The binder covers a largely helical surface of a DUF4268 domain-containing protein from Flavobacteriales, where leucines, phenylalanines and valines lie among glutamines and acidic residues. The starting minibinder, 85 residues long, lays two helices against it and trails a long, aspartate-rich tail.

Target: MFSKDEKKQFNSDFWNSFGLYMKKYNNRYGRLRWVNYRSNVKDIFFRLSMTPKEAIFSIEIQHNDDDIRELFYEQFLQLKTVLESSIGNDVVWEQVSFNQYDSPVSKISVHISDVSIYNKDDWKKTFQFYEKRMVGLHEFWEEFKEVFKQLED

Starting binder: MRRELTAEEQRALALMRPLLSGMDPETADDLTLKMLATYIRYQEIIRRRRGSGDDDDDDDYDDDDDYDDDDDDDYDYDDDFDDDL

Co-folded model of the target and the binder:
């Protein structure tokens, strides 16, 4: 088992390495914060998670008002075919789920199992997993984000 | 559509249509109408909340603030590896 300091170092090294891995897109997309990609639409978050047992890409819709959250989820669902052509077909759609603070959210996610942040042999395939989702997400979002932002207005 | 669309609804429709132009036209039209219906339901909810007059006025989205990306923090991956060596 690793010490707390070693675990912190794995976490820092993993995300730093992923950021460096994604620099190859700088010429095409400019400098984007791939690890910390901002949607610029209120209450819509794009998250990457790497744990000792799995890696997760997720879109979280966190509006406090249940009716508003449902409408944003429906907007993603109406675009499901386009979204899945961009980020993949193994997407899990959850109209009601809970975030790490036990607050209700809607969540759209993809994951791979049997990878660990503490096993560097798993890092390249995890970077490739995130890369596929984040590049696809970026292209989807640049095309469709105004439809979601328009709901806010 | 039986009723008149408001100017805002027409603007929303005009935004939505071109985004789906790569699809089969019947699918794109159907999807545009569904997305417009979602927009209209959202506006009705917001109007009702303003009509009841309490929670919308003075606040915003409620909790976190504008930047809402509470991660602008220390492990900025983008420059850490390069400045080490």
């Amino acid at each position: 088992m690793f010490s707390k300091d070693e675990k912190k170092q794995f976490n820092s090294d993993f995300w730093n390495s992923f950021g460096l891995y994604m620099k190859k897109y700088n010429n095409r997309y400019g400098r984007l914060r791939w690890v910390n990609y901002r949607s610029n639409v209120k209450d819509i978050f794009f998250r990457l998670s790497m744990t000792p047992k799995e890696a997760i890409f997720s879109i979280e819709i966190q509006h406090n008002d249940d009716d508003i959250r449902e409408l944003f989820y429906e907007q993603f669902l109406q675009l499901k075919t386009v979204l899945e052509s961009s980020i993949g077909n193994d997407v899990v759609w959850e109209q009601v789920s809970f975030n790490q603070y036990d607050s209700p959210v809607s969540k759209i996610s993809v994951h791979i199992s049997d990878v660990s942040i503490y096993n560097k042999d798993d890092w390249k395939k995890t970077f490739q997993f995130y890369e596929k989702r984040m590049v696809g997400l970026h292209e989807f979002w640049e095309e469709f984000k105004e439809v979601f932002k328009q709901l806010e207005d | 559509m039986r009723r008149e669309l408001t100017a805002e609804e027409q603007r929303a429709l005009a935004l939505m249509r071109p985004l789906l132009s790569g699809m089969d036209p019947e699918t794109a039209d159907d999807l545009t109408l569904k997305m417009l219906a979602t927009y209209i339901r959202y506006q009705e909810i917001i109007r009702r909340r303003r009509g009841s007059g309490d929670d919308d006025d003075d606040d915003d989205y409620d909790d976190d603030d504008d930047y809402d990306d509470d991660d602008d923090d220390d492990y900025d991956y983008d420059d850490d590896f390069d400045d080490d060596l």

Nothing here is measured in a lab: all structures and effects are computed predictions. Each variant mutates the current lead, initially the starting binder, and is compared with it.

## Variant 1: position 38

Thr38→Ile replaces a second-helix residue that packs against target Leu71 and hydrogen-bonds to Gln78. Predicted affinity rises, making this the current lead. Isoleucine contacts target Leu71, Glu74, Gln75 and Gln78 as the pose shifts. Its larger nonpolar surface probably repays the lost hydrogen bond.

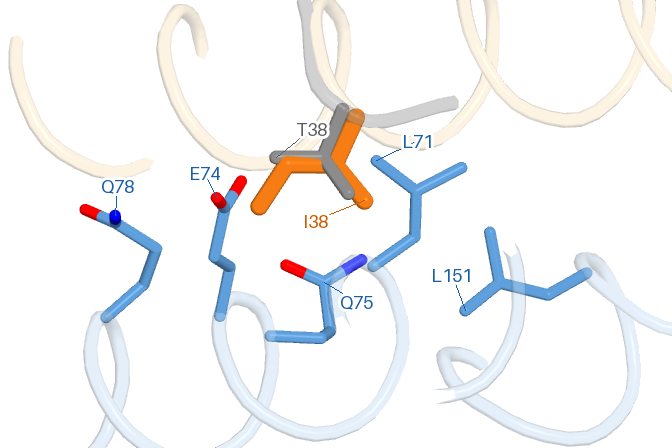
Thr38→Ile near target Leu71, Glu74, Gln75 and Gln78, with the old side chain gray, the new one orange and target residues blue. The close-ups each come from a single predicted structure, whose polar contacts are dashed; the text follows the consensus of the predictions, so the two can differ.

## Variant 2: positions 43 and 83

In Gln43→Lys/Asp83→Leu, the second-helix glutamine grazes target Gln150, Leu151 and Asp153, while the tail aspartate brushes target Arg31. The pair is predicted to be helpful and is carried forward. Lys43 hydrogen-bonds to the backbone of target Asp153, and Leu83 rests on target Leu20 and Tyr21. Lysine plausibly suits the target's acidic end, but either mutation could be responsible.

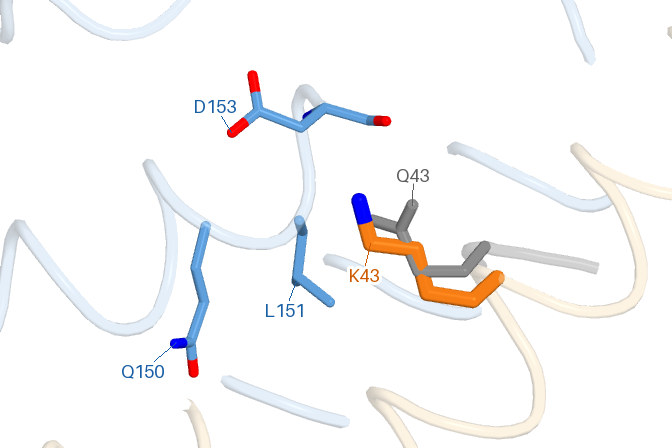
Gln43→Lys beside target Gln150, Leu151 and Asp153.

## Variant 3: positions 41 and 58

Arg41→Val/Asp58→Glu alters a second-helix arginine that lies on target Leu71 and forms a salt bridge with Glu74, plus an aspartate skimming target Lys42. Predicted affinity falls sharply, and the lead stays. No reliable binding arrangement emerges. Valine lacks arginine's reach and charge, making it the likelier cause, though it is not tested alone.

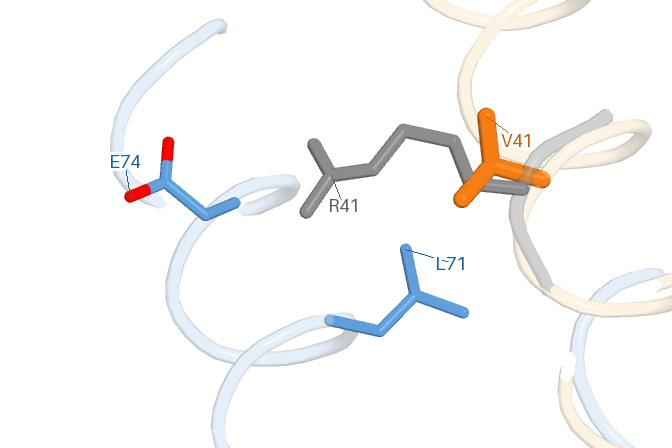
Arg41→Val with target Leu71 and Glu74.

## Variant 4: position 78

Asp78→Gln changes a tail residue with no consistent target partner. The mutation is predicted to be harmless, but offers no gain and is not kept. Glutamine only grazes target Trp15, probably too lightly to matter.

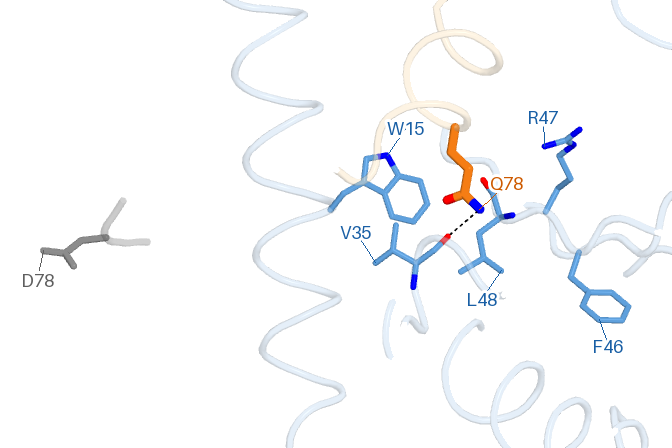
Asp78→Gln near target Trp15, Val35 and Phe46, with the old binder overlaid on the new pose.

## Variant 5: position 67

Tyr67→Thr removes a loop ring that lightly touches target Arg38. Predicted affinity holds steady, as does the lead. Threonine makes the same faint contact, suggesting that the ring adds little.

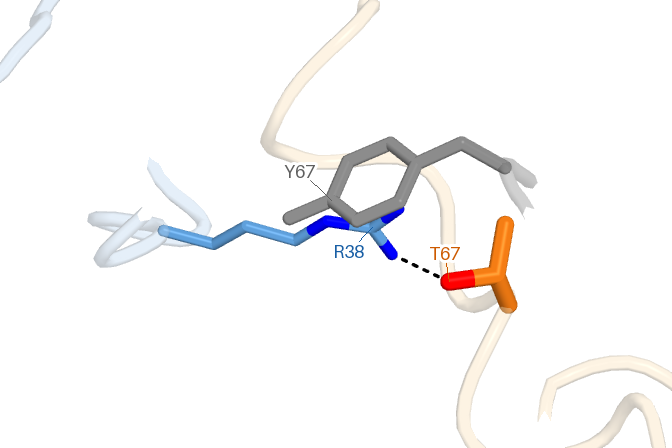
Tyr67→Thr beside target Arg38, with the old binder overlaid on the new pose.

## Variant 6: positions 31 and 39

Leu31→Lys/Tyr39→Ser changes the second helix, where leucine meets target Gln78 and tyrosine covers Gln150 and Leu151. This is expected to hurt, and the variant is dropped. Lys31 still reaches target Gln78, but Ser39 hardly touches the tyrosine's partners. Binder Lys43 also loses its hydrogen bond, and Leu15 leaves target Glu146. Uncovering target Leu151 is a plausible cost, although the lysine substitution may contribute.

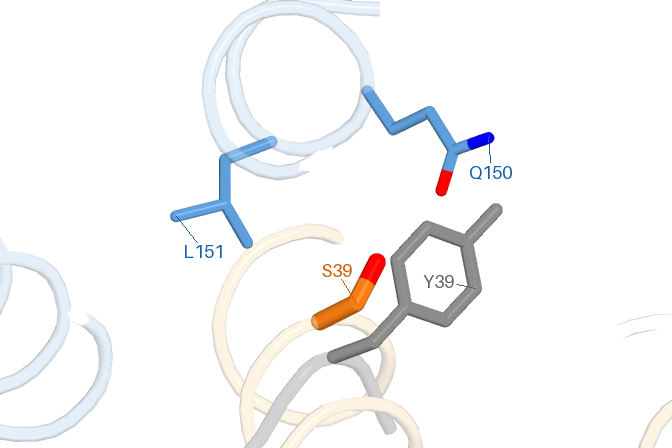
Tyr39→Ser facing target Gln150 and Leu151.

## Variant 7: positions 15 and 39

Leu15→Tyr/Tyr39→Gln pairs a change to that same tyrosine with one to a first-helix leucine seated on target Glu146 and Val147. Together they are predicted to be harmful and are discarded. Tyr15 merely skims target Glu143 and Glu146. Gln39 hydrogen-bonds to target Gln150 and contacts Leu151, while binder Lys43 again loses its bond. The new polar contact apparently cannot offset poorer packing, though the responsible site is uncertain.

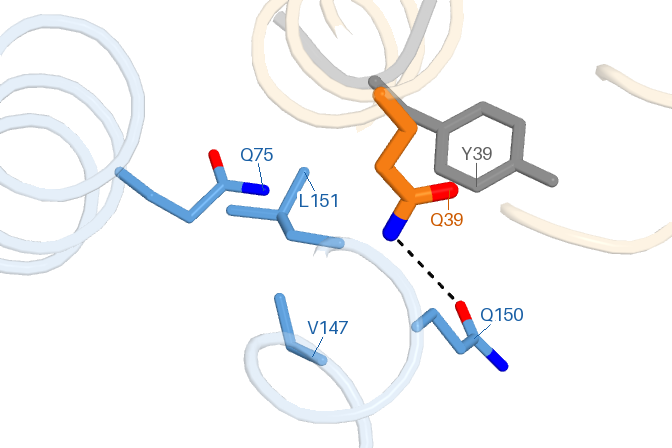
Tyr39→Gln among target Gln75, Val147, Gln150 and Leu151.

## Variant 8: positions 34 and 85

In Lys34→Val/Leu85→Asp, the second-helix lysine lies against target Gln78, and the terminal leucine against target Tyr21 and Lys124. The pair is expected to hurt badly, so the lead stands. The complex cannot be modelled with confidence. Valine is shorter and favors helices less than lysine, while aspartate replaces a nonpolar contact with charge; either could explain the loss.

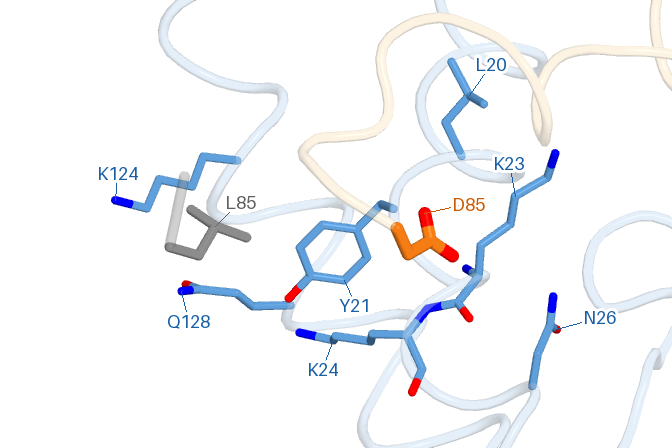
Leu85→Asp near target Leu20, Tyr21 and Lys124, with the variant overlaid on the earlier pose.

## Variant 9: positions 61 and 73

Tyr61→Leu/Asp73→Tyr changes tail residues that brush the target, the tyrosine at Asp43 and Asn64, the aspartate at Arg31. Predicted affinity is essentially unchanged, and neither mutation is retained. Leu61 has no stable partner, while Tyr73 makes a backbone hydrogen bond with target Asn36. A new bond in the tail need not bring a net gain.

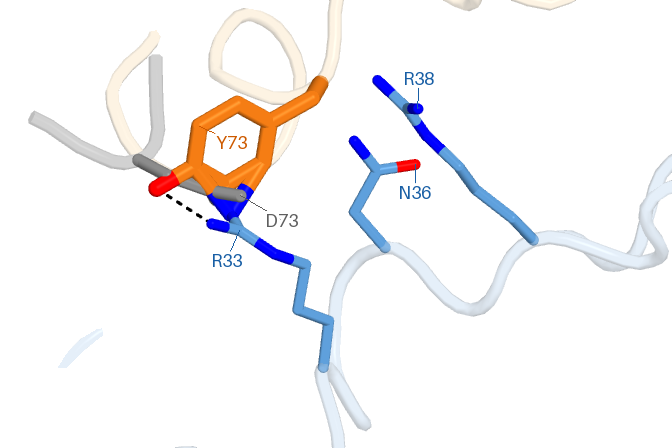
Asp73→Tyr near target Arg33, Asn36 and Arg38, with the old binder overlaid on the new pose.

## Variant 10: positions 69 and 75

Asp69→Ser/Tyr75→Leu replaces a tail aspartate grazing target Arg33 and a tyrosine without a dependable contact. The changes are predicted to be harmless and leave the lead in place. Neither replacement settles on the target, so little seems to be at stake here.

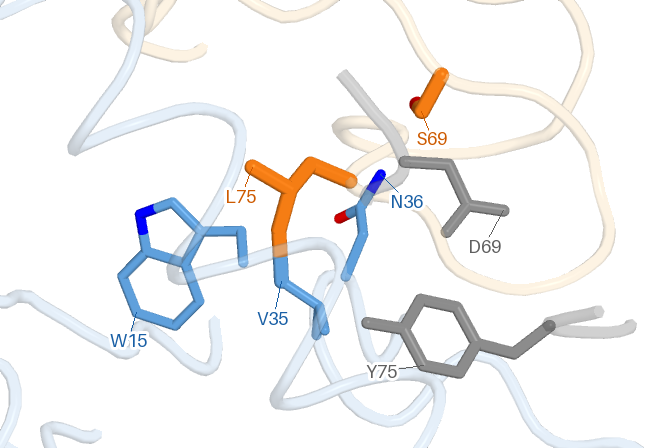
Asp69→Ser/Tyr75→Leu with target Trp15, Val35 and Asn36, the old binder overlaid on the new pose.

## Variant 11: positions 31, 39 and 83

Leu31→Ile/Tyr39→Phe/Leu83→Tyr alters residues that pack, respectively, against target Gln78, against Gln150 and Leu151, and against Leu20 and Tyr21. The combination is expected to help and becomes the current lead. Ile31 and Phe39 keep their partners, whereas Tyr83 has no lasting contact. The contacts do not explain the gain. Still, alongside the serine and glutamine variants, it suggests that position 39 prefers a ring and can spare the hydroxyl.

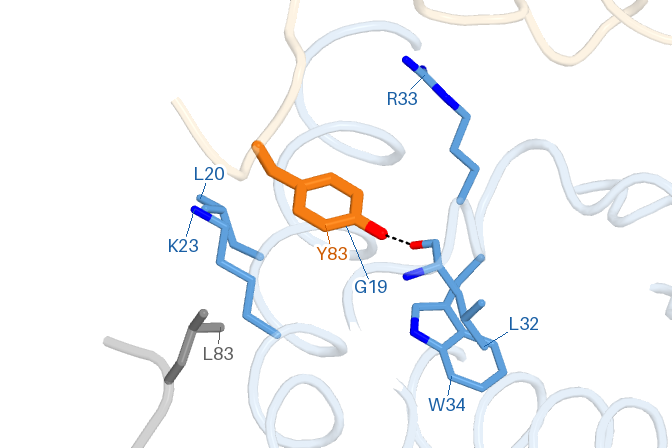
Leu83→Tyr near target Leu20, Lys23 and Trp34, with the old binder overlaid on the new pose.

## Variant 12: positions 78 and 79

Asp78→Gln/Asp79→Gly neutralizes neighboring tail residues, neither steadily engaged with the target. Predicted affinity stays level, and the pair is set aside. Gln78 brushes target Asn11 and Gly79 finds no partner, consistent with a loosely placed segment.

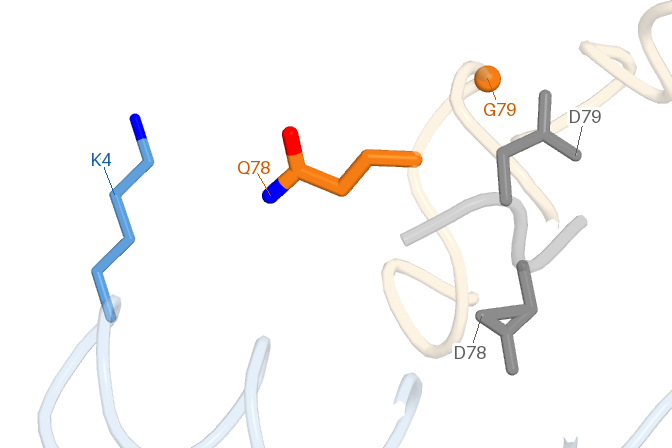
Asp78→Gln/Asp79→Gly with target Lys4, the old binder overlaid on the new pose.

## Variant 13: positions 41 and 66

Arg41→Thr/Asp66→Lys changes the arginine contacting target Leu71 and Glu74, along with an unengaged loop aspartate. Predicted affinity drops, so the lead is kept. Thr41 retains target Leu71 but loses the salt bridge, and Lys66 finds no steady contact. Binder Leu15 also slips off target Glu146 and Val147. As with valine, a short, uncharged, branched residue seems ill suited to position 41, though both tests include another mutation.

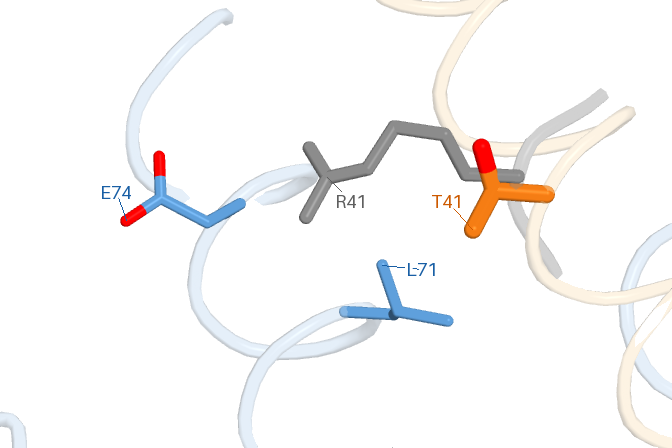
Arg41→Thr beside target Leu71 and Glu74.

## Variant 14: positions 42 and 71

In Tyr42→Met/Asp71→Tyr, the second-helix tyrosine packs among target Ile68, Leu71, Phe72 and Leu151 and hydrogen-bonds to the Leu151 backbone; the tail aspartate has no regular partner. The pair is predicted to be helpful and takes over as the current lead. Met42 keeps the packing without the bond, while binder Tyr71 stays unengaged. Binder Ile38 trades target Gln78 for Leu151, Ile46 reaches target Asp153, and Lys43 moves its bond to the target Glu152 backbone. Flexible methionine may let the helix seat better, but its effect is not isolated.

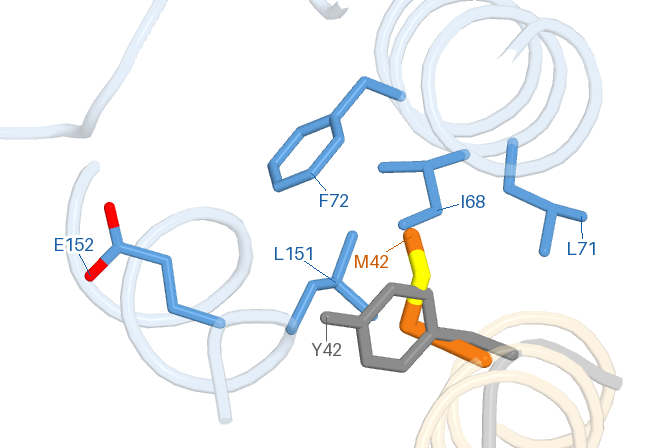
Tyr42→Met among target Ile68, Leu71, Phe72 and Leu151.

## Variant 15: positions 49 and 58

Arg49→Lys/Asp58→Gly replaces a second-helix arginine salt-bridged to target Asp65 and an aspartate grazing target Asp153. The pair is predicted to be harmless, without displacing the lead. Gly58 has no consistent contact, and Lys49 preserves the bridge, suggesting that either positive side chain serves.

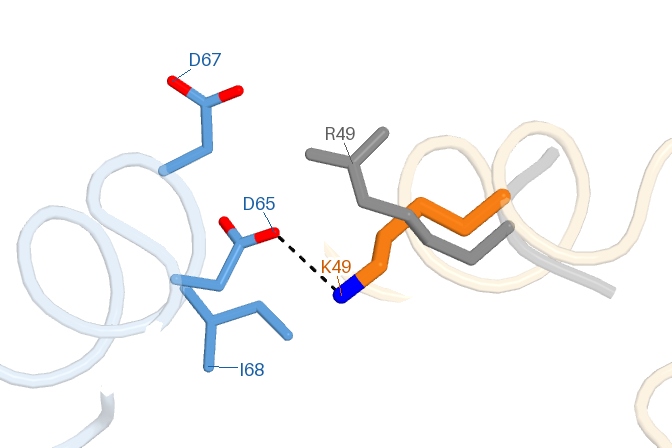
Arg49→Lys near target Asp65, Asp67 and Ile68.

## Variant 16: position 77

Tyr77→Glu changes a tail residue lacking a stable target contact. It is expected neither to help nor to hurt, and is not adopted. Glutamate is equally unattached, which probably explains why such different chemistry matters so little.

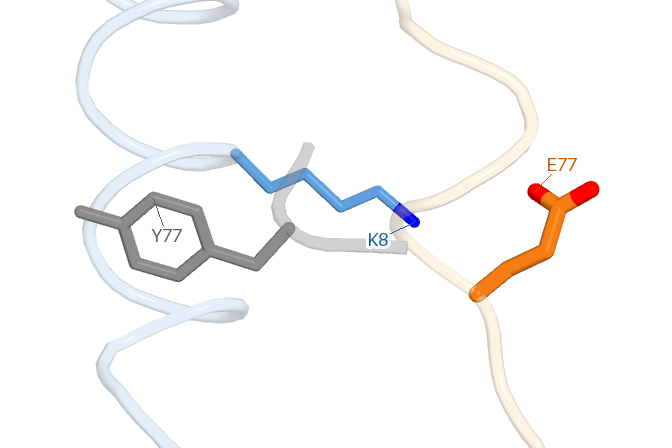
Tyr77→Glu with target Lys8, the old binder overlaid on the new pose.

## Variant 17: positions 38 and 66

Ile38→Val/Asp66→Gln shortens the residue touching target Leu71, Glu74, Gln75 and Leu151 and neutralizes an unengaged loop aspartate. Predicted affinity is about the same, and the lead remains. Val38 holds target Leu71 and Gln75, while Gln66 has no steady partner. Binder Met35 gains contact with target Val147 and Arg41 regains its salt bridge, perhaps compensating. Valine resembles the original threonine in shape, hinting that nonpolar character matters more than size here.

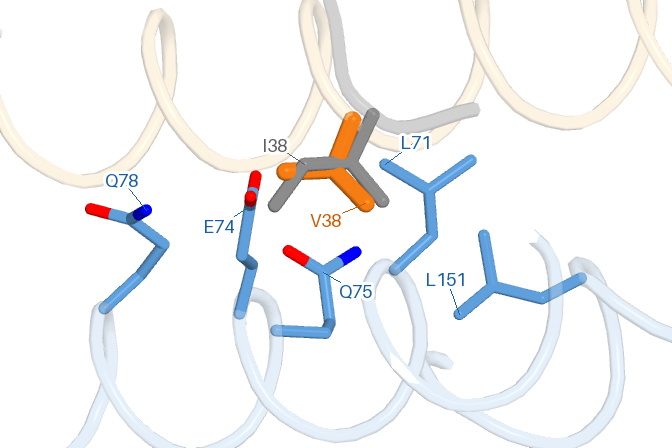
Ile38→Val among target Leu71, Glu74, Gln75 and Leu151.

## The resulting design

The best design is variant 14, carrying Leu31→Ile/Thr38→Ile/Tyr39→Phe/Tyr42→Met/Gln43→Lys/Asp71→Tyr/Asp83→Tyr. Its interface is confidently modelled, and its predicted affinity is far above that of the starting binder.

Final binder: MRRELTAEEQRALALMRPLLSGMDPETADDITLKMLAIFIRMKEIIRRRRGSGDDDDDDDYDDDDDYDDDYDDDYDYDDDFDYDL

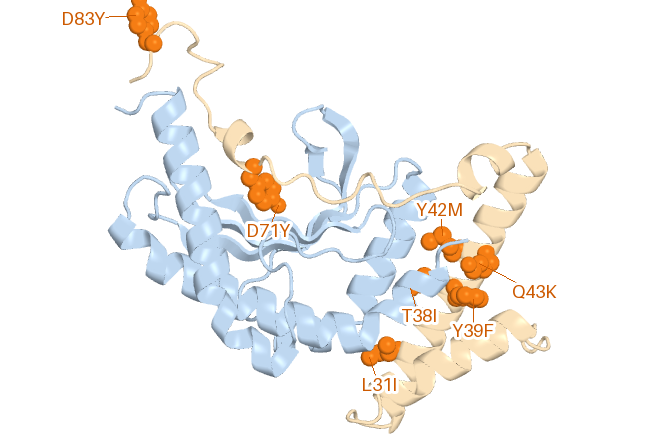
The final complex, with the target pale blue, the binder pale orange and side chains that differ from the start as orange spheres.

## What this target wants

The predictions favor a nonpolar core on the binder's second helix: isoleucine or valine at 38, phenylalanine at 39 and methionine at 42, together covering target Ile68, Leu71, Phe72 and Leu151. Binder Ile31, Lys34 and Met35 extend the interface over target Gln78. On the first helix, Leu15 meets target Val147, while Leu19 and Leu20 rest on target Phe144.

At the acidic rim, they favor long, positive binder side chains: lysine at 43 near the target's end, arginine or lysine at 49 opposite target Asp65, and arginine at 41, although its bridge to target Glu74 is absent from the final model.

They disfavor variants with serine or glutamine at 39, valine or threonine at 41, lysine at 31, tyrosine at 15, or valine at 34 combined with aspartate at 85. All these come from paired mutations, so individual blame is uncertain. Changes confined to the tail leave predicted affinity about where it was, which points to the first two helices as the place to refine the fit.